The target was a DUF4183 domain-containing protein from Paenibacillus.

Target sequence: MIQRYFFIPSIDVTLSEEWRLSAGQFTDDSGKTIERFQSVGKKGYYNLFINGVIQAGGLFDVSKDALYIKRTGTTILAGTPIIIESIKIKAYIV

Starting antibody Fv, numbered sequentially along each chain: VH: EVQLVESGGGLVQPGGSLRLSCAASGFTISYYQMHWVRQAPGKGLEWVASIFALYNIKYYADSVKGRFTISADTSKNTAYLQMNSLRAEDTAVYYCARPALGRYYSSLALAYWGQGTLVTVSS VL: DIQMTQSPSSLSASVGDRVTITCRASQSIYDGLAWYQQKPGKAPKLLIYSVNRLQSGVPSRFSGSRSGTDFTLTISSLQPEDFATYYCQQILDYPWTFGQGTKVEIK

A model of the two together, with the target as the first chain:
Amino acid sequence: MIQRYFFIPSIDVTLSEEWRLSAGQFTDDSGKTIERFQSVGKKGYYNLFINGVIQAGGLFDVSKDALYIKRTGTTILAGTPIIIESIKIKAYIV
Amino acid sequence: EVQLVESGGGLVQPGGSLRLSCAASGFTISYYQMHWVRQAPGKGLEWVASIFALYNIKYYADSVKGRFTISADTSKNTAYLQMNSLRAEDTAVYYCARPALGRYYSSLALAYWGQGTLVTVSS
Amino acid sequence: DIQMTQSPSSLSASVGDRVTITCRASQSIYDGLAWYQQKPGKAPKLLIYSVNRLQSGVPSRFSGSRSGTDFTLTISSLQPEDFATYYCQQILDYPWTFGQGTKVEIK
């Protein structure tokens, strides 16, 4: 099951420190704000896209309550889309 | 020249509905976040709702969630605020606003504002 | 939600005075702070964005600064056209929030 979450920062953010973005700042595909990110379990994962570019997994963490973007010294410009894709994997034997 | 012109305000009974329009000229609304900010008579500014139509991203103040819907019609270059289940506390001048987004600005602060349209919710 | 506490709620000043208005955020907002001026019957006008950057066309007597979560708007030499209500706004997190305003009146 795939869920997508969207946020656009209103200011430039320089990652001189870890940036915590609460889940409540994000919207789902319908444009509605969310309270929490979908839990993906041990076999699932998250993708993070900044300006459409997928980010390496070591550069961020996701909890149910927040996205954490690690300090890299780079700047995310205002208006840059930040997208989380949560991927929960289930296999069925028929 | 960037211009924003609000319309659709008026007198309405509690529980009623109104749709506000924000007609934009001098730019294409789908490339900008569009915002509604309101001001009750003699009171301060309150942010109401935002839309970035290109990404279908919408935000609402808690006081209006479930009652108000922000939208945009790119063919008419117009943003809308559909207001349902209106209450006396929704009485305000409603402004639409847009940031100045460009290489000389590093913020989406609201640089362009319309003149406002008055909504009065009264029995 | 991020609360913006603005002080004072009003002040009286003479032309030529140095005027200082303070805004405190309830948590870190980085540089996500803007200042607006509003005159009666008019829409707000953006003065300063990103704490200390003047919007195009705004006189240099206006300046902004930050110390932690405390933000300051300064008018170095008040002019007759500066009698207005001033609002701060945070734009880091939704819901976006304004301070309650500071009315600057003629003494």

All structures and binding outcomes here came from computational prediction, and none was measured.

## Mutant 1: VH T28S and VL Y94Q

VH T28, in CDR-H1, had no steady target contact, while VL Y94, in CDR-L3, hydrogen-bonded through its backbone to target Q25. There was reason to expect much weaker binding from this pair. No reliable bound arrangement emerged. The tyrosine ring may have supported CDR-L3, but neither substitution was tested alone, and the starting design remained the working design.

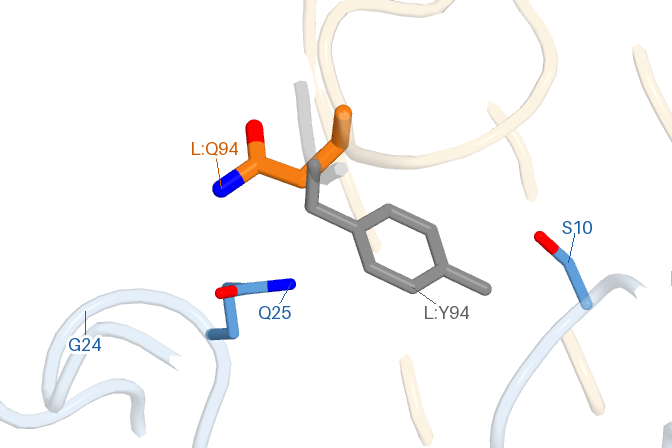
VL Y94Q near target S10, G24 and Q25, with the old side chain gray, the new one orange and target residues blue. These views use one predicted model apiece and draw its polar contacts as dashes; some don't hold up in repeat predictions, and the text doesn't count them.

## Mutant 2: VL D93Y

VL D93, in CDR-L3, rested against target Q25. With tyrosine there, predicted binding moved sharply upward. The new residue kept that contact, reached target L21 and hydrogen-bonded to target W19, while VL Y30 gained contact with target V13. A long aromatic side chain with a polar tip probably suited this largely nonpolar patch better than a short acid. This became the working design.

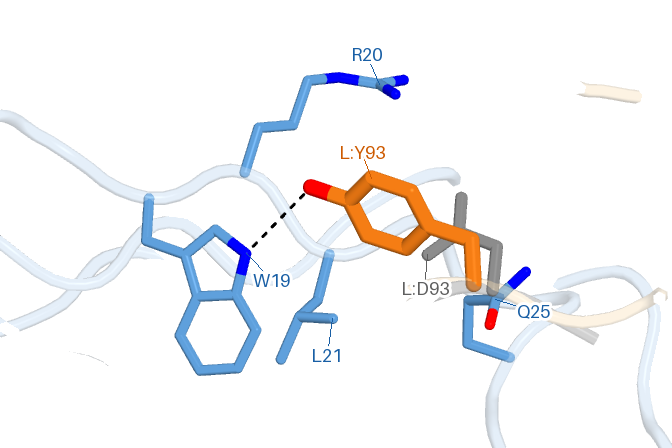
VL D93Y near target W19, R20, L21 and Q25.

## Mutant 3: VH N56Q and VL Y30N

VH N56, in CDR-H2, hydrogen-bonded to the backbone of target S30, and VL Y30, in CDR-L1, lay against target V13 and W19. With these substitutions, modelled binding appeared diminished. VH Q56 only grazed target G31, VL N30 only grazed target I11 and V13, and VH S106 stopped packing against target D12. Glutamine may have been too long for the hydrogen bond, or asparagine too short to cover the nonpolar patch. Neither was kept.

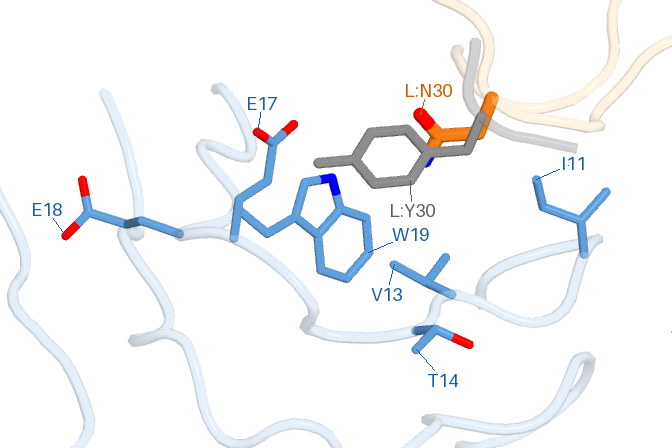
VL Y30N near target I11, V13, T14 and W19.

## Mutant 4: VH Y59N and VL L92R

VH Y59, in CDR-H2, hydrogen-bonded to the backbone of target Q25 and lay across target T27 and T33. VL L92, in CDR-L3, touched target I11. The substitutions left a much weaker predicted binder and were dropped. VH N59 made only faint contact, though VL R92 still met target I11. VL I91 gained a backbone hydrogen bond to target S10, but VH K58 lost its bond to target G31, and VL Y30 left target V13 and W19. Losing the tyrosine's reach and crowding a charge against isoleucine were both plausible causes.

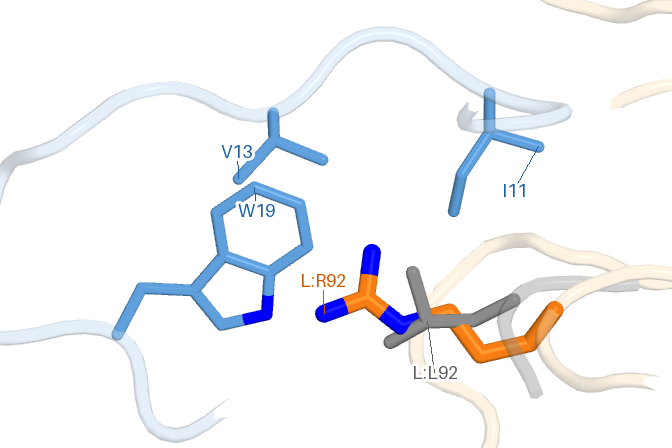
VL L92R near target I11, V13 and W19.

## Mutant 5: VH N56M and VL Y30V

VH N56 bonded to the target S30 backbone, and VL Y30 covered target V13 and W19. Against the working design, this mutant was predicted to bind more weakly and was set aside. VH M56 merely brushed target S30 and G31, VL V30 had no steady contact, and the backbone bond between VH K58 and target G31 disappeared. Methionine lacked the amide for hydrogen bonding, and valine probably lacked reach; either could have mattered.

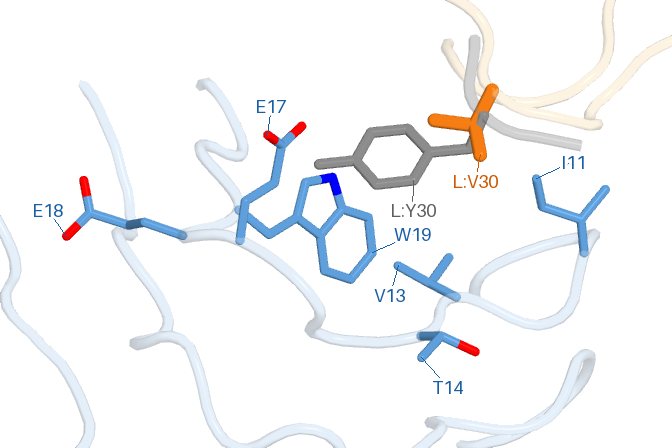
VL Y30V near target I11, V13, T14 and W19.

## Mutant 6: VL L92T

VL L92 sat against target I11. The expectation was that threonine made binding neither stronger nor weaker. It preserved the contact, suggesting that a compact side chain with some nonpolar surface sufficed. The working design kept leucine.

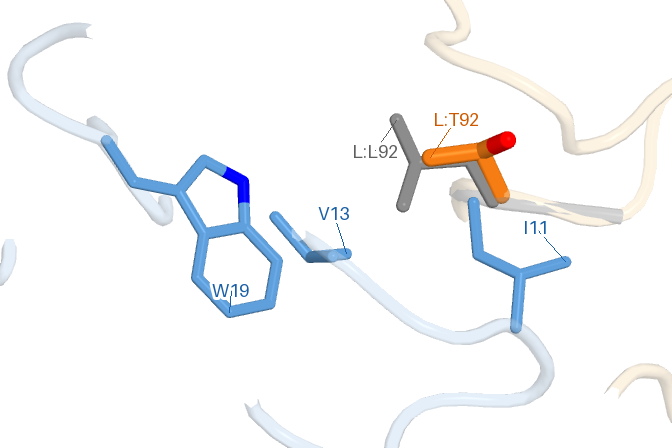
VL L92T near target I11, V13 and W19.

## Mutant 7: VL W96Y

VL W96, in CDR-L3, packed against target S10. With tyrosine, the direction of predicted binding was downward. The smaller ring made no steady contact, VL I91 lost its packing with target S10, and VH S106 lost both its packing and backbone bond with target D12. The broad indole may have helped seat this whole target loop. Tryptophan stayed.

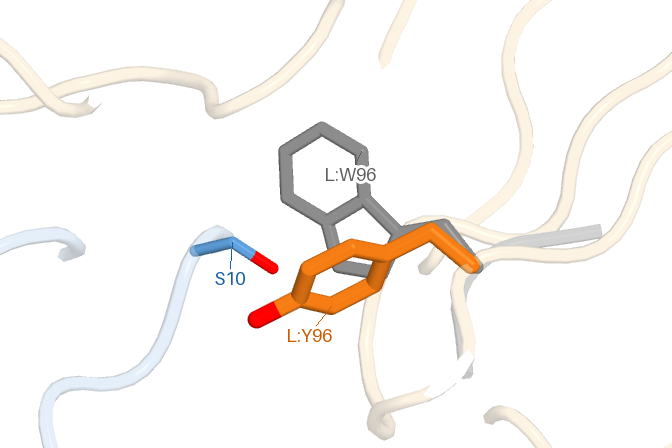
VL W96Y near target S10.

## Mutant 8: VH Y59L and VH S107L

VH Y59 engaged target Q25, T27 and T33, while VH S107, in CDR-H3, only skimmed target S10, I11 and A78. With both leucines present, computed binding appeared greatly diminished. VH L59 lost the hydrogen bond and most of the packing, and VH L107 made no firmer contact than serine. VH S106 also let go of target D12, although VL Y94 gained contact with target T33. As in mutant 4, removal of VH Y59 was a likely but unisolated cause. Both substitutions were dropped.

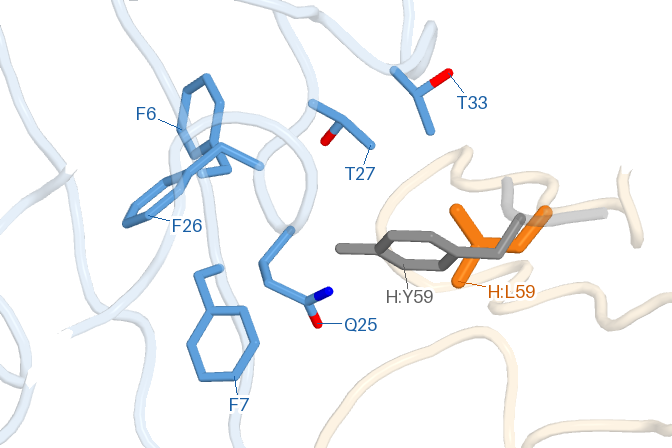
VH Y59L near target Q25, F26, T27 and T33.

## Mutant 9: VH F52Y and VL Y30R

VH F52, in CDR-H2, lay against target I8, and VL Y30 against target V13 and W19. The substitutions produced a stronger predicted binder. Both new residues retained those contacts, VL R30 added a hydrogen bond to the target T14 backbone, and VH Y59 gained packing with target Q25. Unlike asparagine or valine, arginine seemed long enough to cover the patch while offering a polar tip. The credit could not be divided, and both entered the working design.

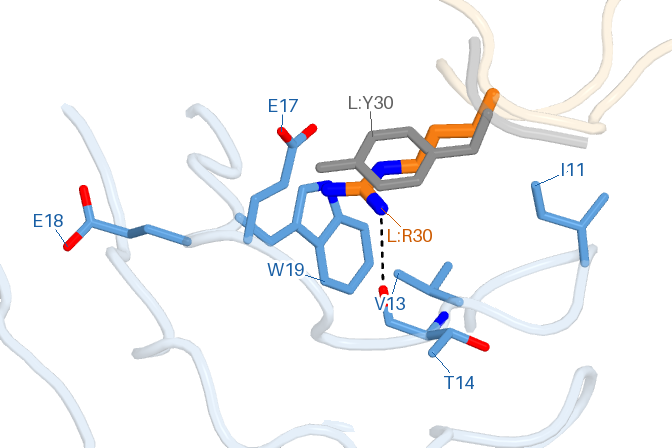
VL Y30R near target V13, T14, E17 and W19.

## Mutant 10: VH S106T

VH S106, in CDR-H3, rested on target D12 and shared a backbone hydrogen bond with it. The mutant and the working design were predicted to bind about equally. Threonine kept both interactions, presumably because an extra methyl mattered little to a main-chain bond. Serine was retained.

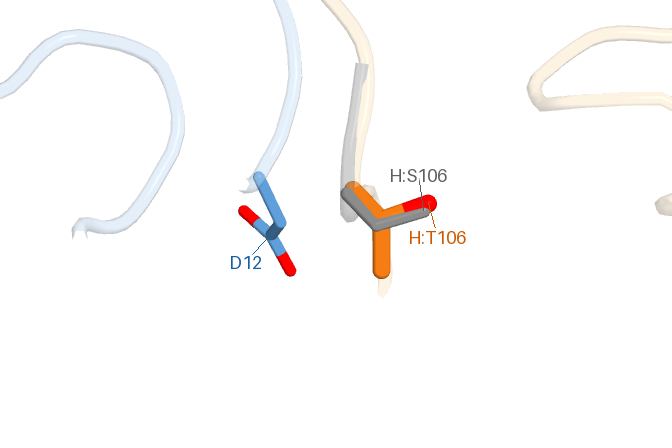
VH S106T near target D12.

## Mutant 11: VH S107E

VH S107 lay just within reach of target S10, I11 and A78. Glutamate was expected to weaken binding. Its own contacts stayed marginal, and although VH I57 gained target T27, VH S106 lost target D12 and VH Y55 lost target P81. A negative charge probably sat poorly beside nonpolar residues and the acidic target D12. It was not kept.

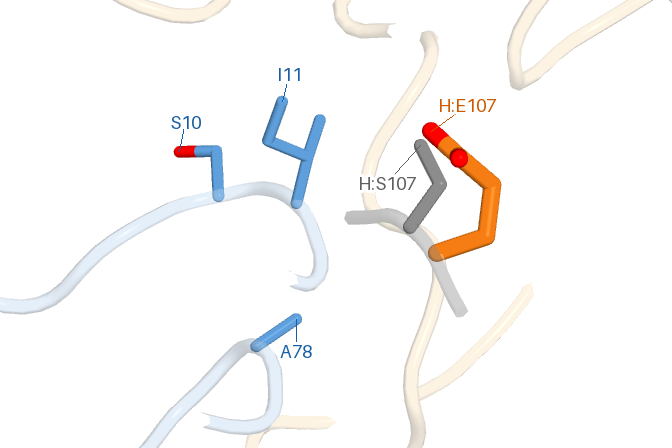
VH S107E near target S10, I11 and A78.

## Mutant 12: VH K58N and VH S107F

VH K58, in CDR-H2, was bonded backbone to backbone with target G31, while VH S107 hardly engaged the target. Together, the substitutions shifted predicted binding upward. VH N58 kept the bond and added another from its side chain to the same target backbone. VH F107 packed against target I11, and VH L108 gained target A78. The ring seemed to fill space that serine, leucine and glutamate had not. Both substitutions joined the working design.

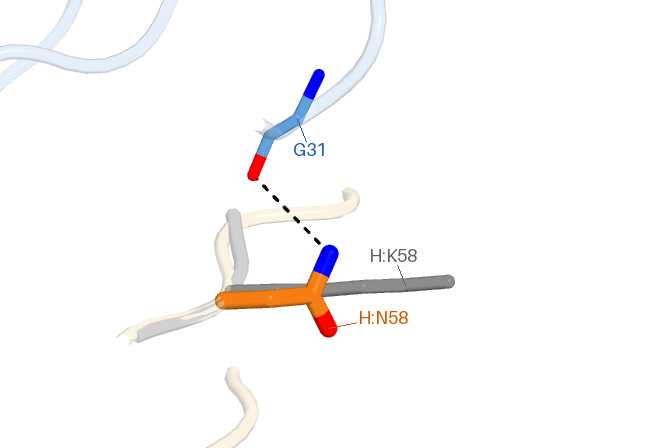
VH K58N near target G31.

## Mutant 13: VH N58K

This reversion replaced VH N58, which held target G31 through both backbone and side chain. With lysine restored, modelled binding appeared essentially unaffected. The backbone bond survived, the side-chain bond went, and VH I57 picked up target T27. This pointed to VH F107 as the main source of the previous gain. The working design kept asparagine.

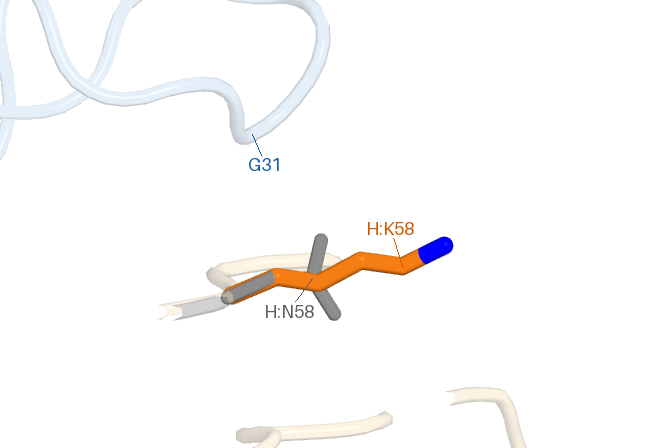
VH N58K near target G31.

## Mutant 14: VH Q33F and VH F107S

VH Q33, in CDR-H1, brushed target S10, and VH F107 leaned on target I11. The pair left a weaker predicted binder and was discarded. VH F33 reached target I8, but VH S107 made only glancing contact. VH L108 lost target A78, VL Y94 lost target F7 and VL W96 lost target S10. Removing the VH F107 ring probably contributed, though the new ring could also have displaced its neighbors.

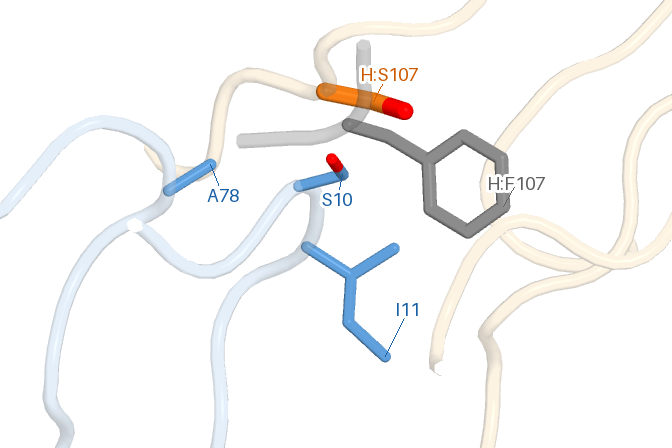
VH F107S near target S10, I11 and A78.

## Mutant 15: VL L92F

VL L92 touched target I11. Compared with the working design, the phenylalanine mutant was predicted to bind far more weakly. The ring reached both target I11 and W19, and VH S106 gained a hydrogen bond to target D12. However, VL R30 lost target W19, and VH N58 lost its bonds to target G31. The added bulk may have crowded VL R30 and shifted the whole Fv. Leucine stayed.

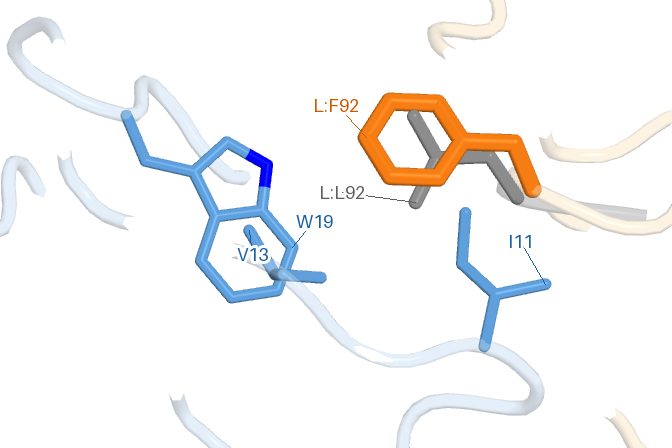
VL L92F near target I11, V13 and W19.

## Mutant 16: VL I29T

VL I29, in CDR-L1, only grazed target I11. There was reason to expect weaker binding with threonine. The faint contact persisted, but neighboring VL R30 lost a salt bridge to target E17. Isoleucine may have supported the loop that positioned the arginine, and it was retained.

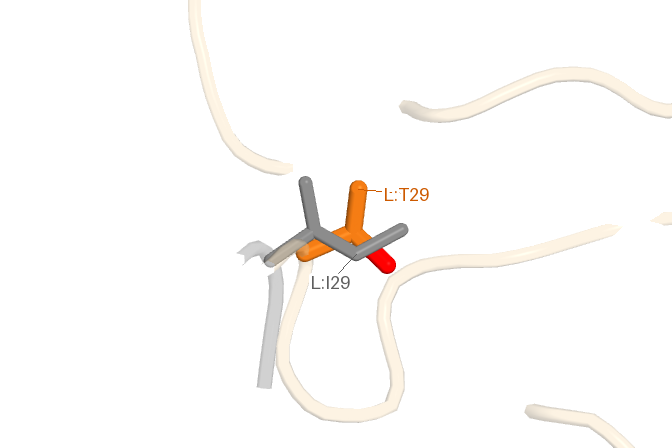
Close-up of VL I29T, with no target residue near enough to be drawn.

## Mutant 17: VH F107S and VL L92F

VH F107 and VL L92 both rested on target I11. The double substitution sent predicted binding downward and was not kept. VL F92 again reached target W19, while VH S107 made little contact. VL I91 and VL Y94 gained hydrogen bonds to target S10, and the latter also to the target I8 backbone, but VH N58 lost target G31 and VH L108 lost target A78. The drop was smaller than with VL L92F alone, which the contacts did not clearly explain.

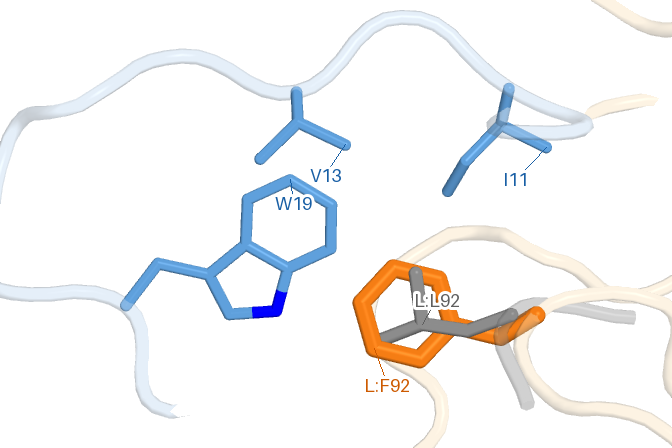
VL L92F near target I11, V13 and W19.

## The final design and the target's preferences

The best design overall was mutant 12, carrying VH F52Y, K58N and S107F with VL Y30R and D93Y. It was predicted to bind much more strongly than the start, with a confidently modelled interface.

Final sequence: VH: EVQLVESGGGLVQPGGSLRLSCAASGFTISYYQMHWVRQAPGKGLEWVASIYALYNINYYADSVKGRFTISADTSKNTAYLQMNSLRAEDTAVYYCARPALGRYYSFLALAYWGQGTLVTVSS VL: DIQMTQSPSSLSASVGDRVTITCRASQSIRDGLAWYQQKPGKAPKLLIYSVNRLQSGVPSRFSGSRSGTDFTLTISSLQPEDFATYYCQQILYYPWTFGQGTKVEIK

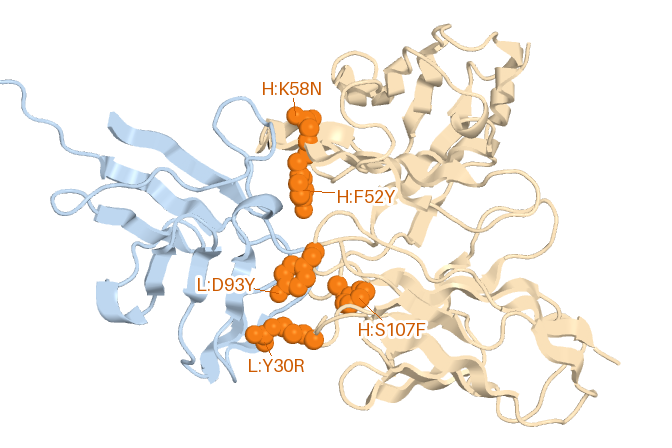
The final complex, with the target pale blue, the binder pale orange and side chains that differ from the start as orange spheres.

The predictions favored close coverage of the target loop from I8 to D12. VH Y52, Y55 and I57 gave target I8 aromatic and aliphatic partners, VL W96 and I91 met target S10, and the backbones of VH S106 and L108 bonded to target D12 and S10. Target I11 was best served by phenylalanine at VH 107 and a modest side chain, leucine or threonine, at VL 92.

On either side, the predictions favored long side chains combining packing with a polar tip: tyrosine at VL 93 for target W19, L21 and Q25, arginine at VL 30 for target V13, T14, E17 and W19, and tyrosine at VH 59 for target Q25, T27 and T33. VH 58 and VH 106, which bonded through their backbones, tolerated the alternatives tried.

The predictions argued against an acid at VH 107, a bulky ring at VL 92, and shrinking VL W96 or I29. Replacing VH N56, VH Y59 or VL Y94, putting arginine at VL 92 and shortening VL 30 also fared poorly, though only in paired substitutions. New contacts did not help when established ones were lost elsewhere.